The target is UPF0235 protein AMS20_00905 from Gemmatimonadales: MQFHVQPRASRTEVVGWHGDAIKVRLAAPPVDGTANAALLTFLADTLDVPRTSVHLVSGSTSRRKRIAITGRSVEEAYRALGLA

The starting binder is an antibody Fv: VH: EVQLQQSGPELVQPGASVKISCKTSGYDITEFVIHWVKQSHGKSLEWIGGIDGDIGYTSYKQSFKDKATLTVDKSSSTAYMELNSLTSEDSAVYYCATRRLRYWGQGTLVTVSA VL: DILLTQSPAILSVSPGERVSFSCRASQSVYAHFHWFQQRINGSPRLLIEYVSNLASGIPSRFSGSGSGTDFTLTINSVESEDIADYYCQQYLNNRATFGSGTKLEIK

This is the structural model for those sequences.
């Protein structure tokens, strides 16, 4: 799944779509390690899957990030994120 | 079976600090976020914050950012919440919970003597 | 923050009666809406997740319905063990808020 992240938000929230990517505001500074950690923790908790089920595939230094998720279908993930 | 065992009741004086423990079993503490919830007598439940058991990433409700500190000790499979600068308004039962609030500890009563 | 308003504060019913609990959110929470039971001296217990899905081990007399901002918990035929406080809870974007609770009393 692809995400477009906006750091420095007051709270973490899914805000819809940015093109074909899911747009997420992150309550984290724009430092790559911190923003990536915030996103992965948020996704694992939202989907109720172990942290090891959520991996950053690409975009460690980019606003556009690709995340691999095991243990949930794409449809289940969209529902959990409030997009379907 | 997932179990969360909390430390016992605390009777403390105003201005002191208290540290509540939440020992996990039946799952790896690094797999899921540990959440903390406050319940004052006769009042509803109030989410305090959560901690990632693997990397220690924390989220707090704004009103608790200066009140509570969440930590995890992976080696003991134990999460902690420290409450500082206690007042009578902090008297409550405090719960830890995990798996998006599916599993709850038994609660820890904190009484701040006026 | 998303405010959850529960009504009524107290429900008093006879055994075997059907009872419904109401909860309203200040904004849409979509399907991120859950119900908890708390018996006296007990911890909160998840009853229903995602509006209508019974949690593991919850009797089928419990059901949930609603969408968006308006949600209902129903007990089809109340039993004495159902004496408890009932809380609605939303968990949109992993920032939980709870309603003020409805106390169920059995006559």
């Amino acid at each position: 799944m692809q995400f477009h992240v906006q750091p420095r938000a007051s709270r973490t929230e899914v805000v819809g779509w940015h093109g074909d990517a899911i747009k997420v505001r992150l309550a984290a500074p724009p430092v790559d390690g911190t923003a990536n950690a915030a996103l992965l923790t948020f996704l694992a908790d939202t989907l109720d899957v172990p942290r090891t089920s959520v991996h950053l595939v690409s975009g460690s230094t980019s606003r556009r990030k690709r995340i691999a998720i095991t243990g949930r279908s794409v449809e289940e993930a969209y529902r959990a994120l409030g997009l379907a | 079976e997932v179990q969360l065992q909390q430390s016992g009741p605390e009777l403390v004086q105003p201005g002191a600090s208290v540290k509540i423990s939440c020992k996990t079993s039946g799952y790896d503490i690094t797999e899921f976020v540990i959440h903390w919830v406050k319940q004052s007598h006769g009042k509803s439940l109030e989410w305090i914050g959560g901690i990632d058991g693997d990397i220690g990433y924390t989220s707090y409700k704004q009103s608790f950012k200066d009140k509570a500190t969440l930590t995890v000790d992976k080696s003991s499979s134990t999460a902690y919440m420290e409450l500082n600068s206690l007042t009578s308004e902090d008297s409550a039962v405090y719960y830890c919970a995990t798996r998006r609030l599916r599993y709850w500890g038994q609660g820890t009563l904190v009484t701040v003597s006026a | 923050d998303i405010l959850l308003t529960q009504s009524p504060a107290i429900l008093s019913v006879s055994p075997g009666e059907r009872v419904s609990f109401s909860c309203r959110a200040s904004q849409s929470v979509y399907a991120h809406f859950h119900w908890f039971q708390q018996r006296i001296n007990g911890s909160p217990r998840l009853l229903i997740e995602y509006v209508s899905n019974l949690a593991s081990g919850i009797p089928s007399r419990f059901s949930g319905s609603g969408s968006g901002t308006d949600f209902t918990l129903t007990i089809n035929s109340v039993e004495s063990e159902d004496i408890a406080d009932y809380y609605c809870q939303q968990y949109l974007n992993n920032r939980a808020t709870f309603g003020s609770g409805t106390k169920l009393e059995i006559k």

The site centres on the target helix bearing Thr41, Phe42, Asp45 and Thr46, and the following stretch from Asp48 to Arg51. At the start, heavy His35, light Tyr91 and light Asn94 hydrogen-bond to target Asp45, while heavy Arg99 and heavy Arg102 form salt bridges with target Asp48.

Antibody residues are marked heavy or light and numbered sequentially along each chain; unmarked residues belong to the target. All structures and binding changes come from a computational model, and none is measured.

Step 1 pairs heavy p.Tyr57Met with heavy p.Arg100Asn and gives a predicted loss. Heavy Tyr57 hydrogen-bonds to the Ala27 backbone and rests against Ala38 and Thr41, whereas methionine keeps only Ala38. Heavy Arg100 bonds to the Asp45 and Thr46 backbones, which the shorter asparagine hardly reaches. Either swap could be responsible.

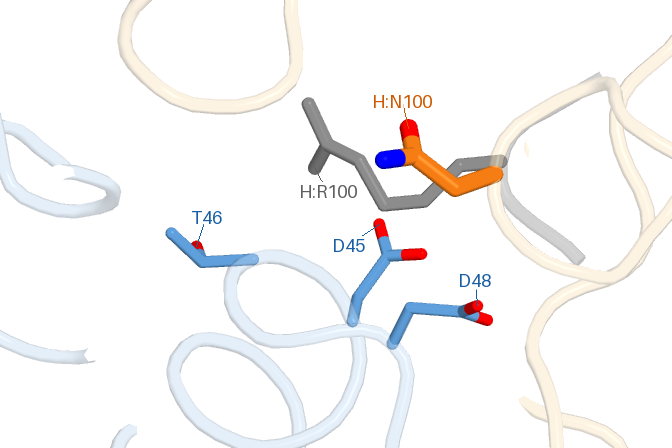
Heavy p.Arg100Asn beside target Asp45, Thr46 and Asp48, with the old side chain gray, the new one orange and target residues blue. The close-ups each come from a single predicted structure, whose polar contacts are dashed; the description keeps to bonds found in a majority of the models.

Step 2, heavy p.Tyr57Phe with light p.Tyr30Arg, leaves predicted binding about the same. Phenylalanine lacks the hydroxyl and gives up the Ala27 bond, along with contact with Thr41. Light Arg30 bonds to the Gly82 backbone, where tyrosine has no lasting contact. The effects may cancel, or both may be small.

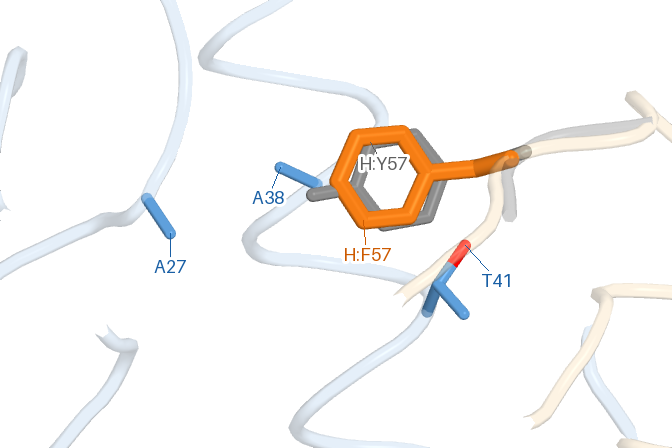
Heavy p.Tyr57Phe with target Ala27, Ala38 and Thr41.

In step 3, heavy p.Asp52Glu and heavy p.Arg100Thr bring a large predicted loss. Beforehand, heavy Asp52 bonds to Thr41 and pairs with Arg51, and heavy Arg100 holds the backbone at the helix end. The variant cannot be placed reliably on the target, so there are no new contacts to explain the loss.

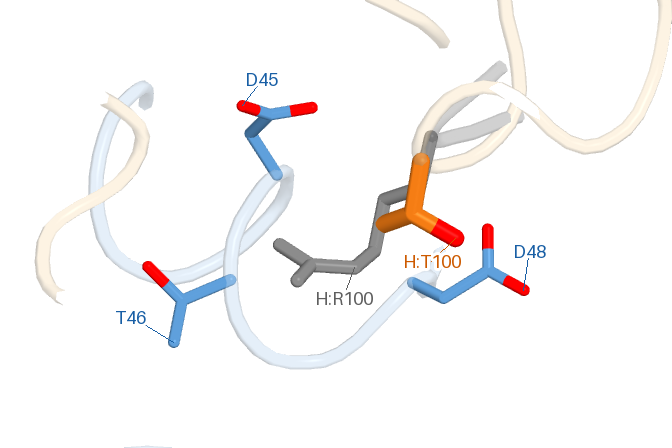
Heavy p.Arg100Thr with target Asp45, Thr46 and Asp48.

Step 4 introduces heavy p.Asp54Tyr, which is predicted to stabilize the complex. The aspartate in CDR-H2 has no steady partner, but tyrosine lies against Arg51 and Thr52. Its broad ring probably buries surface that the small acid leaves exposed. The gain comes even though heavy Tyr57 loses its Ala27 bond, and this becomes the best design so far.

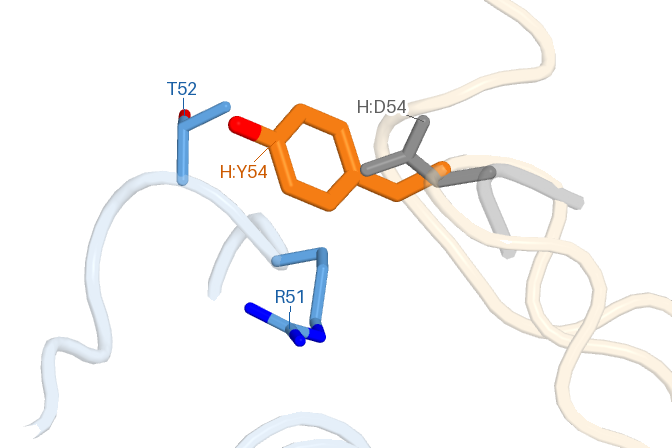
Heavy p.Asp54Tyr with target Arg51 and Thr52.

Step 5 tries heavy p.Tyr57Phe alone, with no appreciable predicted change. The ring stays against Ala38 and Thr41 and leaves Ala37. With the Ala27 bond already absent, the hydroxyl appears dispensable. The swap is not kept.

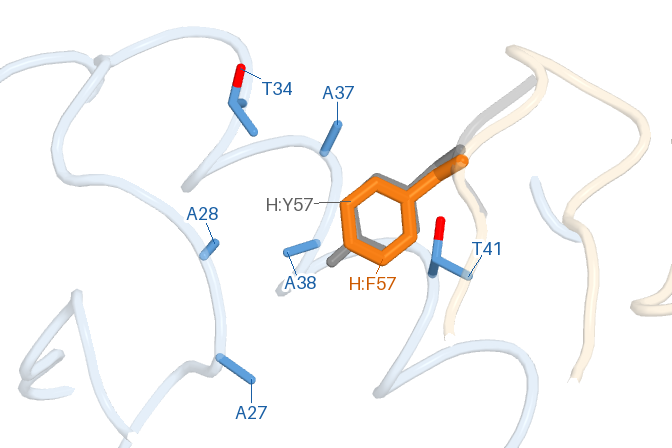
Heavy p.Tyr57Phe near target Ala27, Ala37, Ala38 and Thr41.

Heavy p.Tyr57Asp and light p.His32Ala, in step 6, are together predicted to be neutral. Aspartate only grazes Ala38 where the ring covers Ala37, Ala38 and Thr41, and alanine cannot make the histidine's bond to the Ala80 backbone. The salt bridge from heavy Asp52 to Arg51 also goes. New bonds from heavy Glu31 to the Arg51 and Thr52 backbones may compensate.

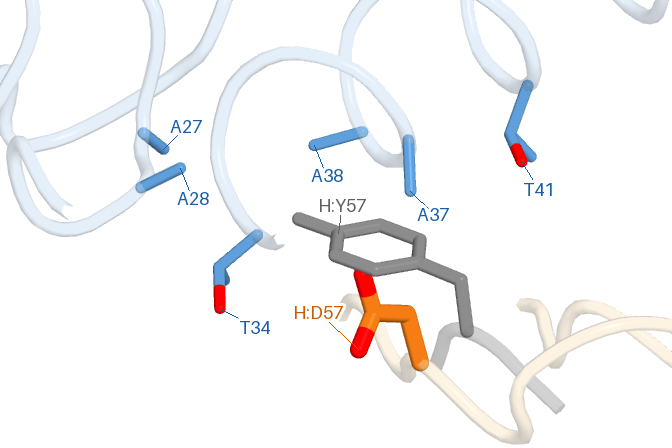
Heavy p.Tyr57Asp near target Ala37, Ala38 and Thr41.

Step 7 combines heavy p.Glu31Asp, heavy p.Phe32Tyr and light p.Asn94Gly, and predicted binding holds level. The conservative heavy swaps preserve contacts along Val49, Pro50 and Arg51. Glycine gives up the bonds from light Asn94 to Thr46 and the Phe42 backbone, suggesting that these are not essential here.

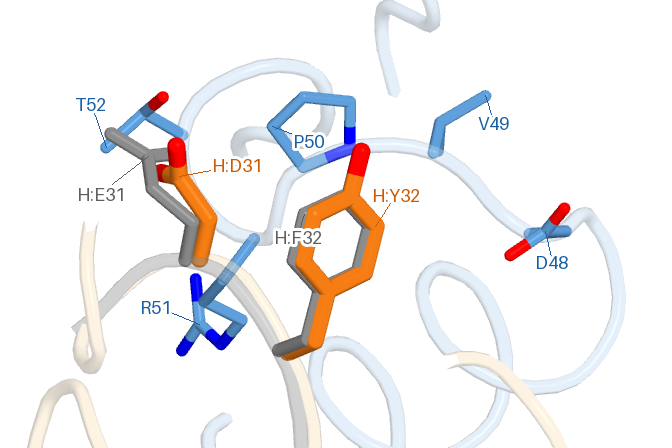
Heavy p.Glu31Asp and p.Phe32Tyr along target Asp48 to Thr52.

Step 8 isolates heavy p.Glu31Asp and leaves the prediction essentially unchanged. Both acids touch Pro50 and make a backbone-to-backbone hydrogen bond with Arg51, a bond that need not depend on side-chain length.

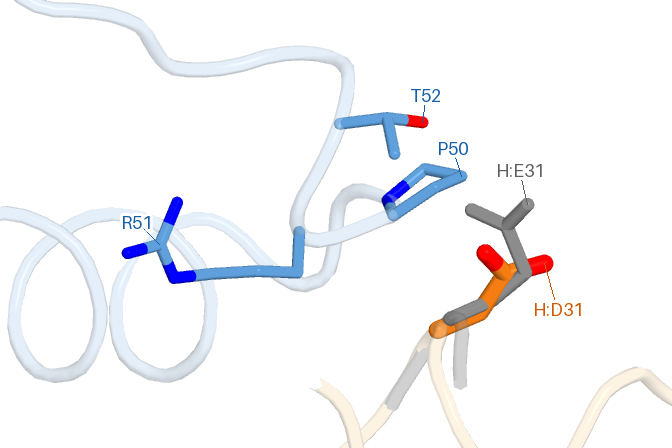
Heavy p.Glu31Asp with target Pro50, Arg51 and Thr52.

Light p.Asn94Ser, in step 9, yields neither a predicted gain nor a loss. Serine stays against Phe42 and bonded to Thr46, but exchanges the Phe42 backbone bond for one to Asp45. A small hydroxyl seems to serve as well as the amide. The step 4 design remains the best so far.

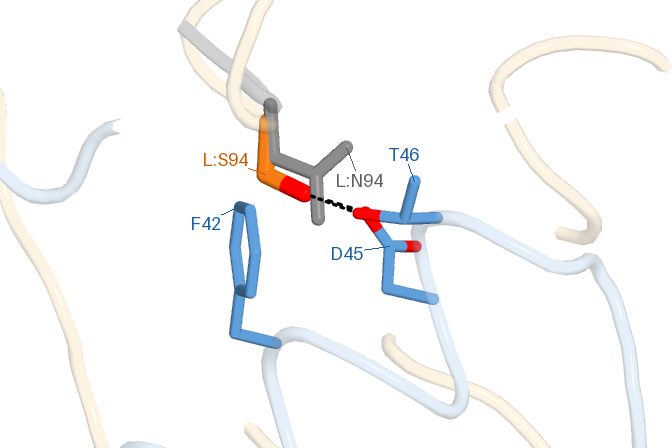
Light p.Asn94Ser with target Phe42, Asp45 and Thr46.

Step 10 joins heavy p.Glu31Asp, light p.Ala31Ile and light p.Asn94Ser for a predicted gain. Light Ala31 makes no sustained contact, whereas the larger, hydrophobic isoleucine reaches Arg79 and Ala80. Heavy Asp31 adds hydrogen bonds to Arg51 and Thr52, and light Ser94 bonds to Asp45 in place of Phe42 and Thr46. Elsewhere, light Tyr30 meets Gly82, light Tyr50 bonds to Asp48 and heavy Tyr57 regains its Ala27 bond, while heavy His35 releases Asp45.

Since the other two swaps are neutral singly, isoleucine is a likely contributor, but it is not tested alone and the combination may matter. All three carry forward.

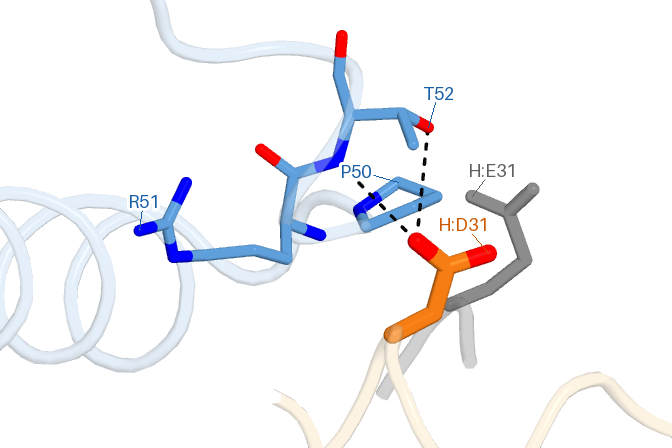
Heavy p.Glu31Asp beside target Pro50, Arg51 and Thr52.

Step 11, heavy p.Arg100Gln, is predicted to destabilize the complex. Glutamine retains the Asp45 backbone bond and the Asp48 contact, and adds a bond to the Thr46 backbone, so its own contacts do not explain the result. The cost may lie elsewhere: light Ile31 leaves Ala80, light Tyr50 releases Asp48, and heavy Asp31 loses its Thr52 backbone bond, although other contacts form.

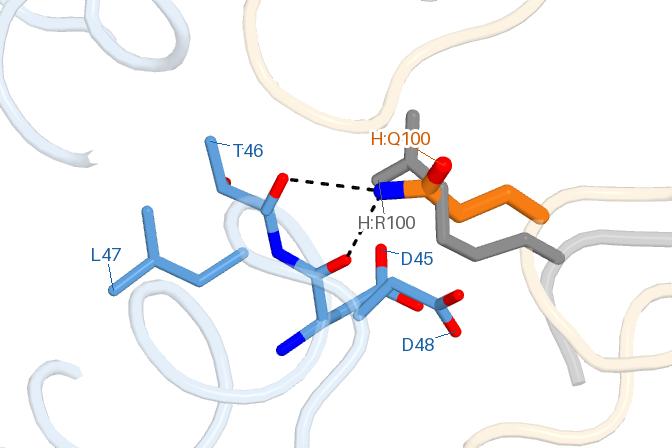
Heavy p.Arg100Gln with target Asp45, Thr46, Leu47 and Asp48.

In step 12, light p.His32Asn with light p.Tyr91Glu produces a predicted loss. Asparagine keeps the Ala80 backbone bond without the histidine's packing. Light Tyr91 both touches and hydrogen-bonds to Asp45, while glutamate finds no steady partner. Replacing an aromatic donor with an acid near Asp45 is plausibly unfavorable, though the two swaps are not separated.

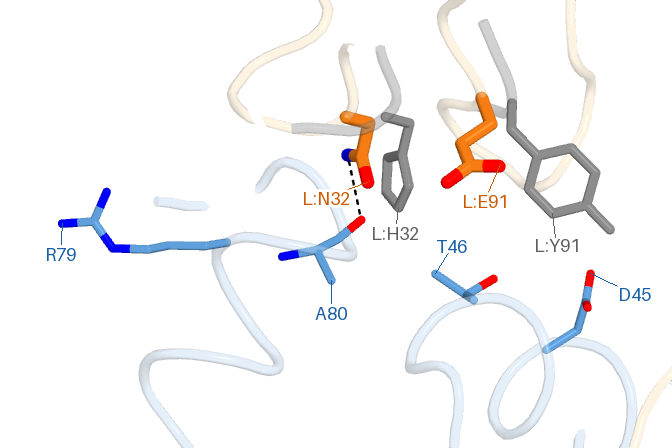
Light p.His32Asn and p.Tyr91Glu with target Asp45, Thr46, Arg79 and Ala80.

Step 13 makes light p.Tyr30Asn, and predicted stability stays about the same. The tyrosine ring rests on Gly82 and asparagine only brushes it, so this contact seems to contribute little.

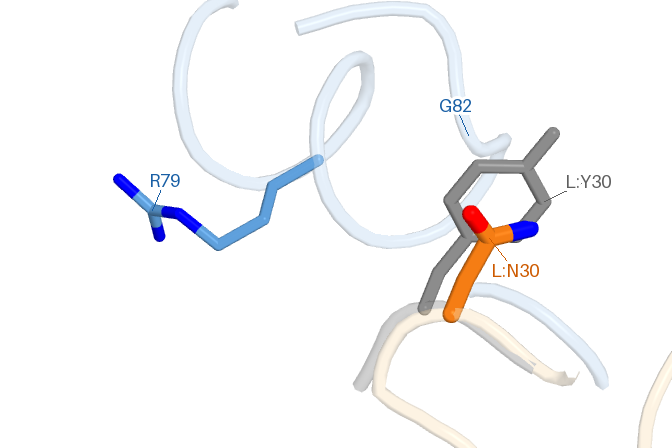
Light p.Tyr30Asn with target Arg79 and Gly82.

Heavy p.Tyr57Phe and heavy p.Arg100Glu, in step 14, are predicted to stabilize the complex. Both positions loosen their hold: phenylalanine loses the Ala27 bond and only skims Ala38, and glutamate gives up the Asp45 backbone bond and the Asp48 contact. Meanwhile heavy Arg99 regains its salt bridge with Asp48, heavy Phe32 returns to Val49, and light His32 meets Thr46. Neighbours may therefore sit better, but other hydrogen bonds disappear, including that from heavy Asp52 to Thr41, and the contacts give no firm explanation. Both swaps enter the best design so far.

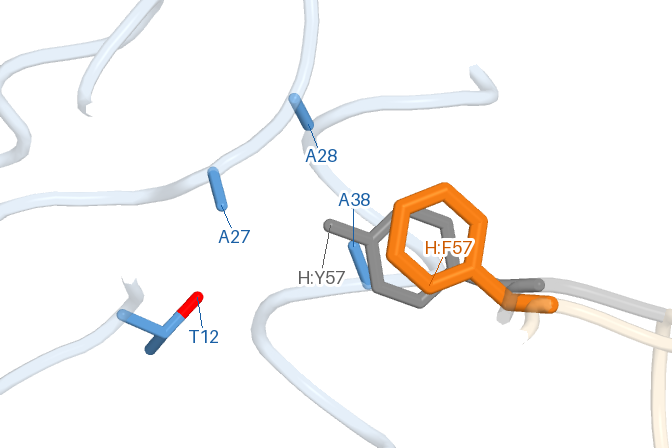
Heavy p.Tyr57Phe near target Thr12, Ala27, Ala28 and Ala38.

Step 15 repeats light p.Tyr30Asn on this background, with a neutral prediction. Asparagine now keeps the Gly82 contact, and heavy Asp52 recovers its Thr41 bond. The ring again appears optional, and the swap is not adopted.

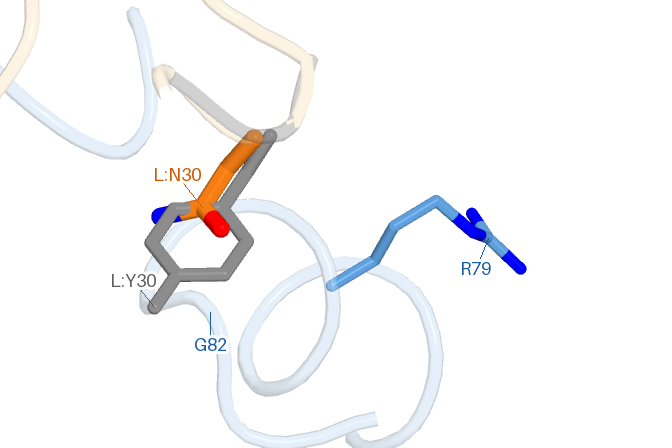
Light p.Tyr30Asn beside target Arg79 and Gly82.

Step 16 applies heavy p.Phe32Tyr, heavy p.Thr58Ala and heavy p.Glu100Arg, with no clear shift in predicted binding. Tyrosine keeps Pro50 but leaves Val49, and heavy position 58 stays out of steady contact. Arginine recovers the Asp45 backbone bond and the Asp48 contact, while heavy Arg99 loses its salt bridge. The adjacent arginines may compete for Asp48 here.

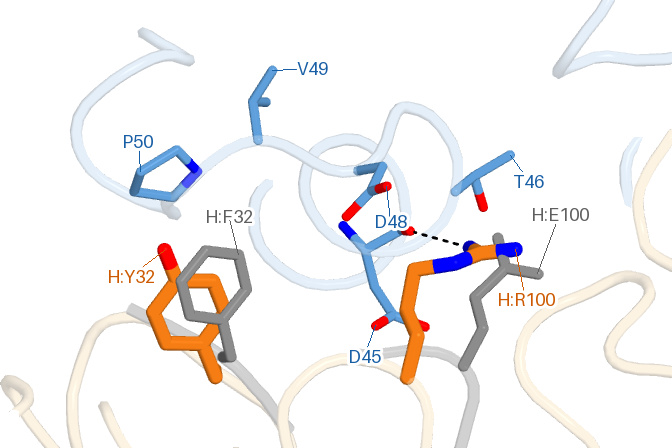
Heavy p.Phe32Tyr and p.Glu100Arg with target Asp45, Asp48, Val49 and Pro50.

In step 17, heavy p.Phe32Tyr, heavy p.Ile34Met and heavy p.Glu100Arg are predicted to match the best design so far. Neither side chain at heavy position 34 engages the target. Tyrosine again leaves Val49, and arginine's contacts with Asp45 and Asp48 return as the heavy Arg99 salt bridge goes. These neutral reversions caution against crediting glutamate alone for step 14.

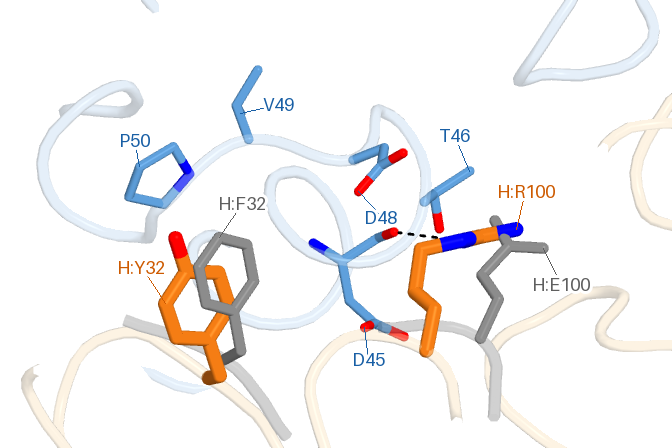
Heavy p.Phe32Tyr and p.Glu100Arg near target Asp45, Thr46, Asp48, Val49 and Pro50.

The overall best is the step 14 design, a large predicted gain over the start with a confidently modelled interface. Its heavy chain carries p.Glu31Asp, p.Asp54Tyr, p.Tyr57Phe and p.Arg100Glu, and its light chain carries p.Ala31Ile and p.Asn94Ser: VH: EVQLQQSGPELVQPGASVKISCKTSGYDITDFVIHWVKQSHGKSLEWIGGIDGYIGFTSYKQSFKDKATLTVDKSSSTAYMELNSLTSEDSAVYYCATRELRYWGQGTLVTVSA VL: DILLTQSPAILSVSPGERVSFSCRASQSVYIHFHWFQQRINGSPRLLIEYVSNLASGIPSRFSGSGSGTDFTLTINSVESEDIADYYCQQYLNSRATFGSGTKLEIK

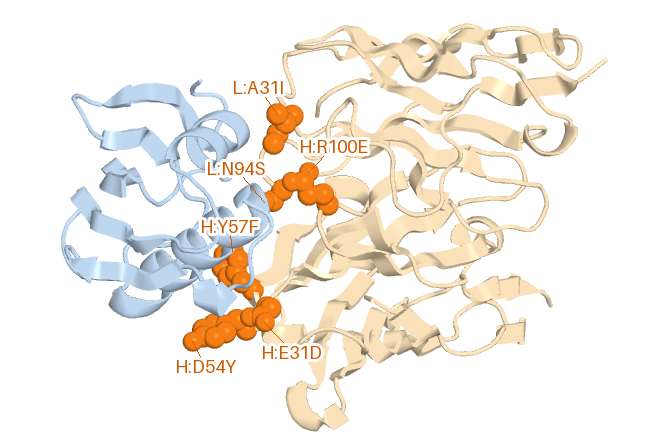
The whole final complex, with the target pale blue, the binder pale orange and side chains that differ from the start as orange spheres.

For this target, the predictions favor hydrogen-bond donors and positive charges around the central acids: light Tyr91 and a small polar residue at light 94 for Asp45, and heavy Arg99 and heavy Arg102 for Asp48. An acid at heavy 31 and an aromatic at heavy 32 follow the stretch around Pro50, while light His32 holds the Ala80 backbone. Larger side chains that reach uncovered surface are also favored, most clearly heavy Tyr54 against Arg51 and probably light Ile31 against Arg79 and Ala80. Light 30 and heavy 57 appear more tolerant.

The predictions argue against glutamine at heavy 100 and, less certainly because they come in pairs, against asparagine or threonine there, glutamate at heavy 52, and an acid at light 91 facing Asp45. At heavy 100 they accept arginine or glutamate, and the choice is best judged by its effect on the whole modelled interface.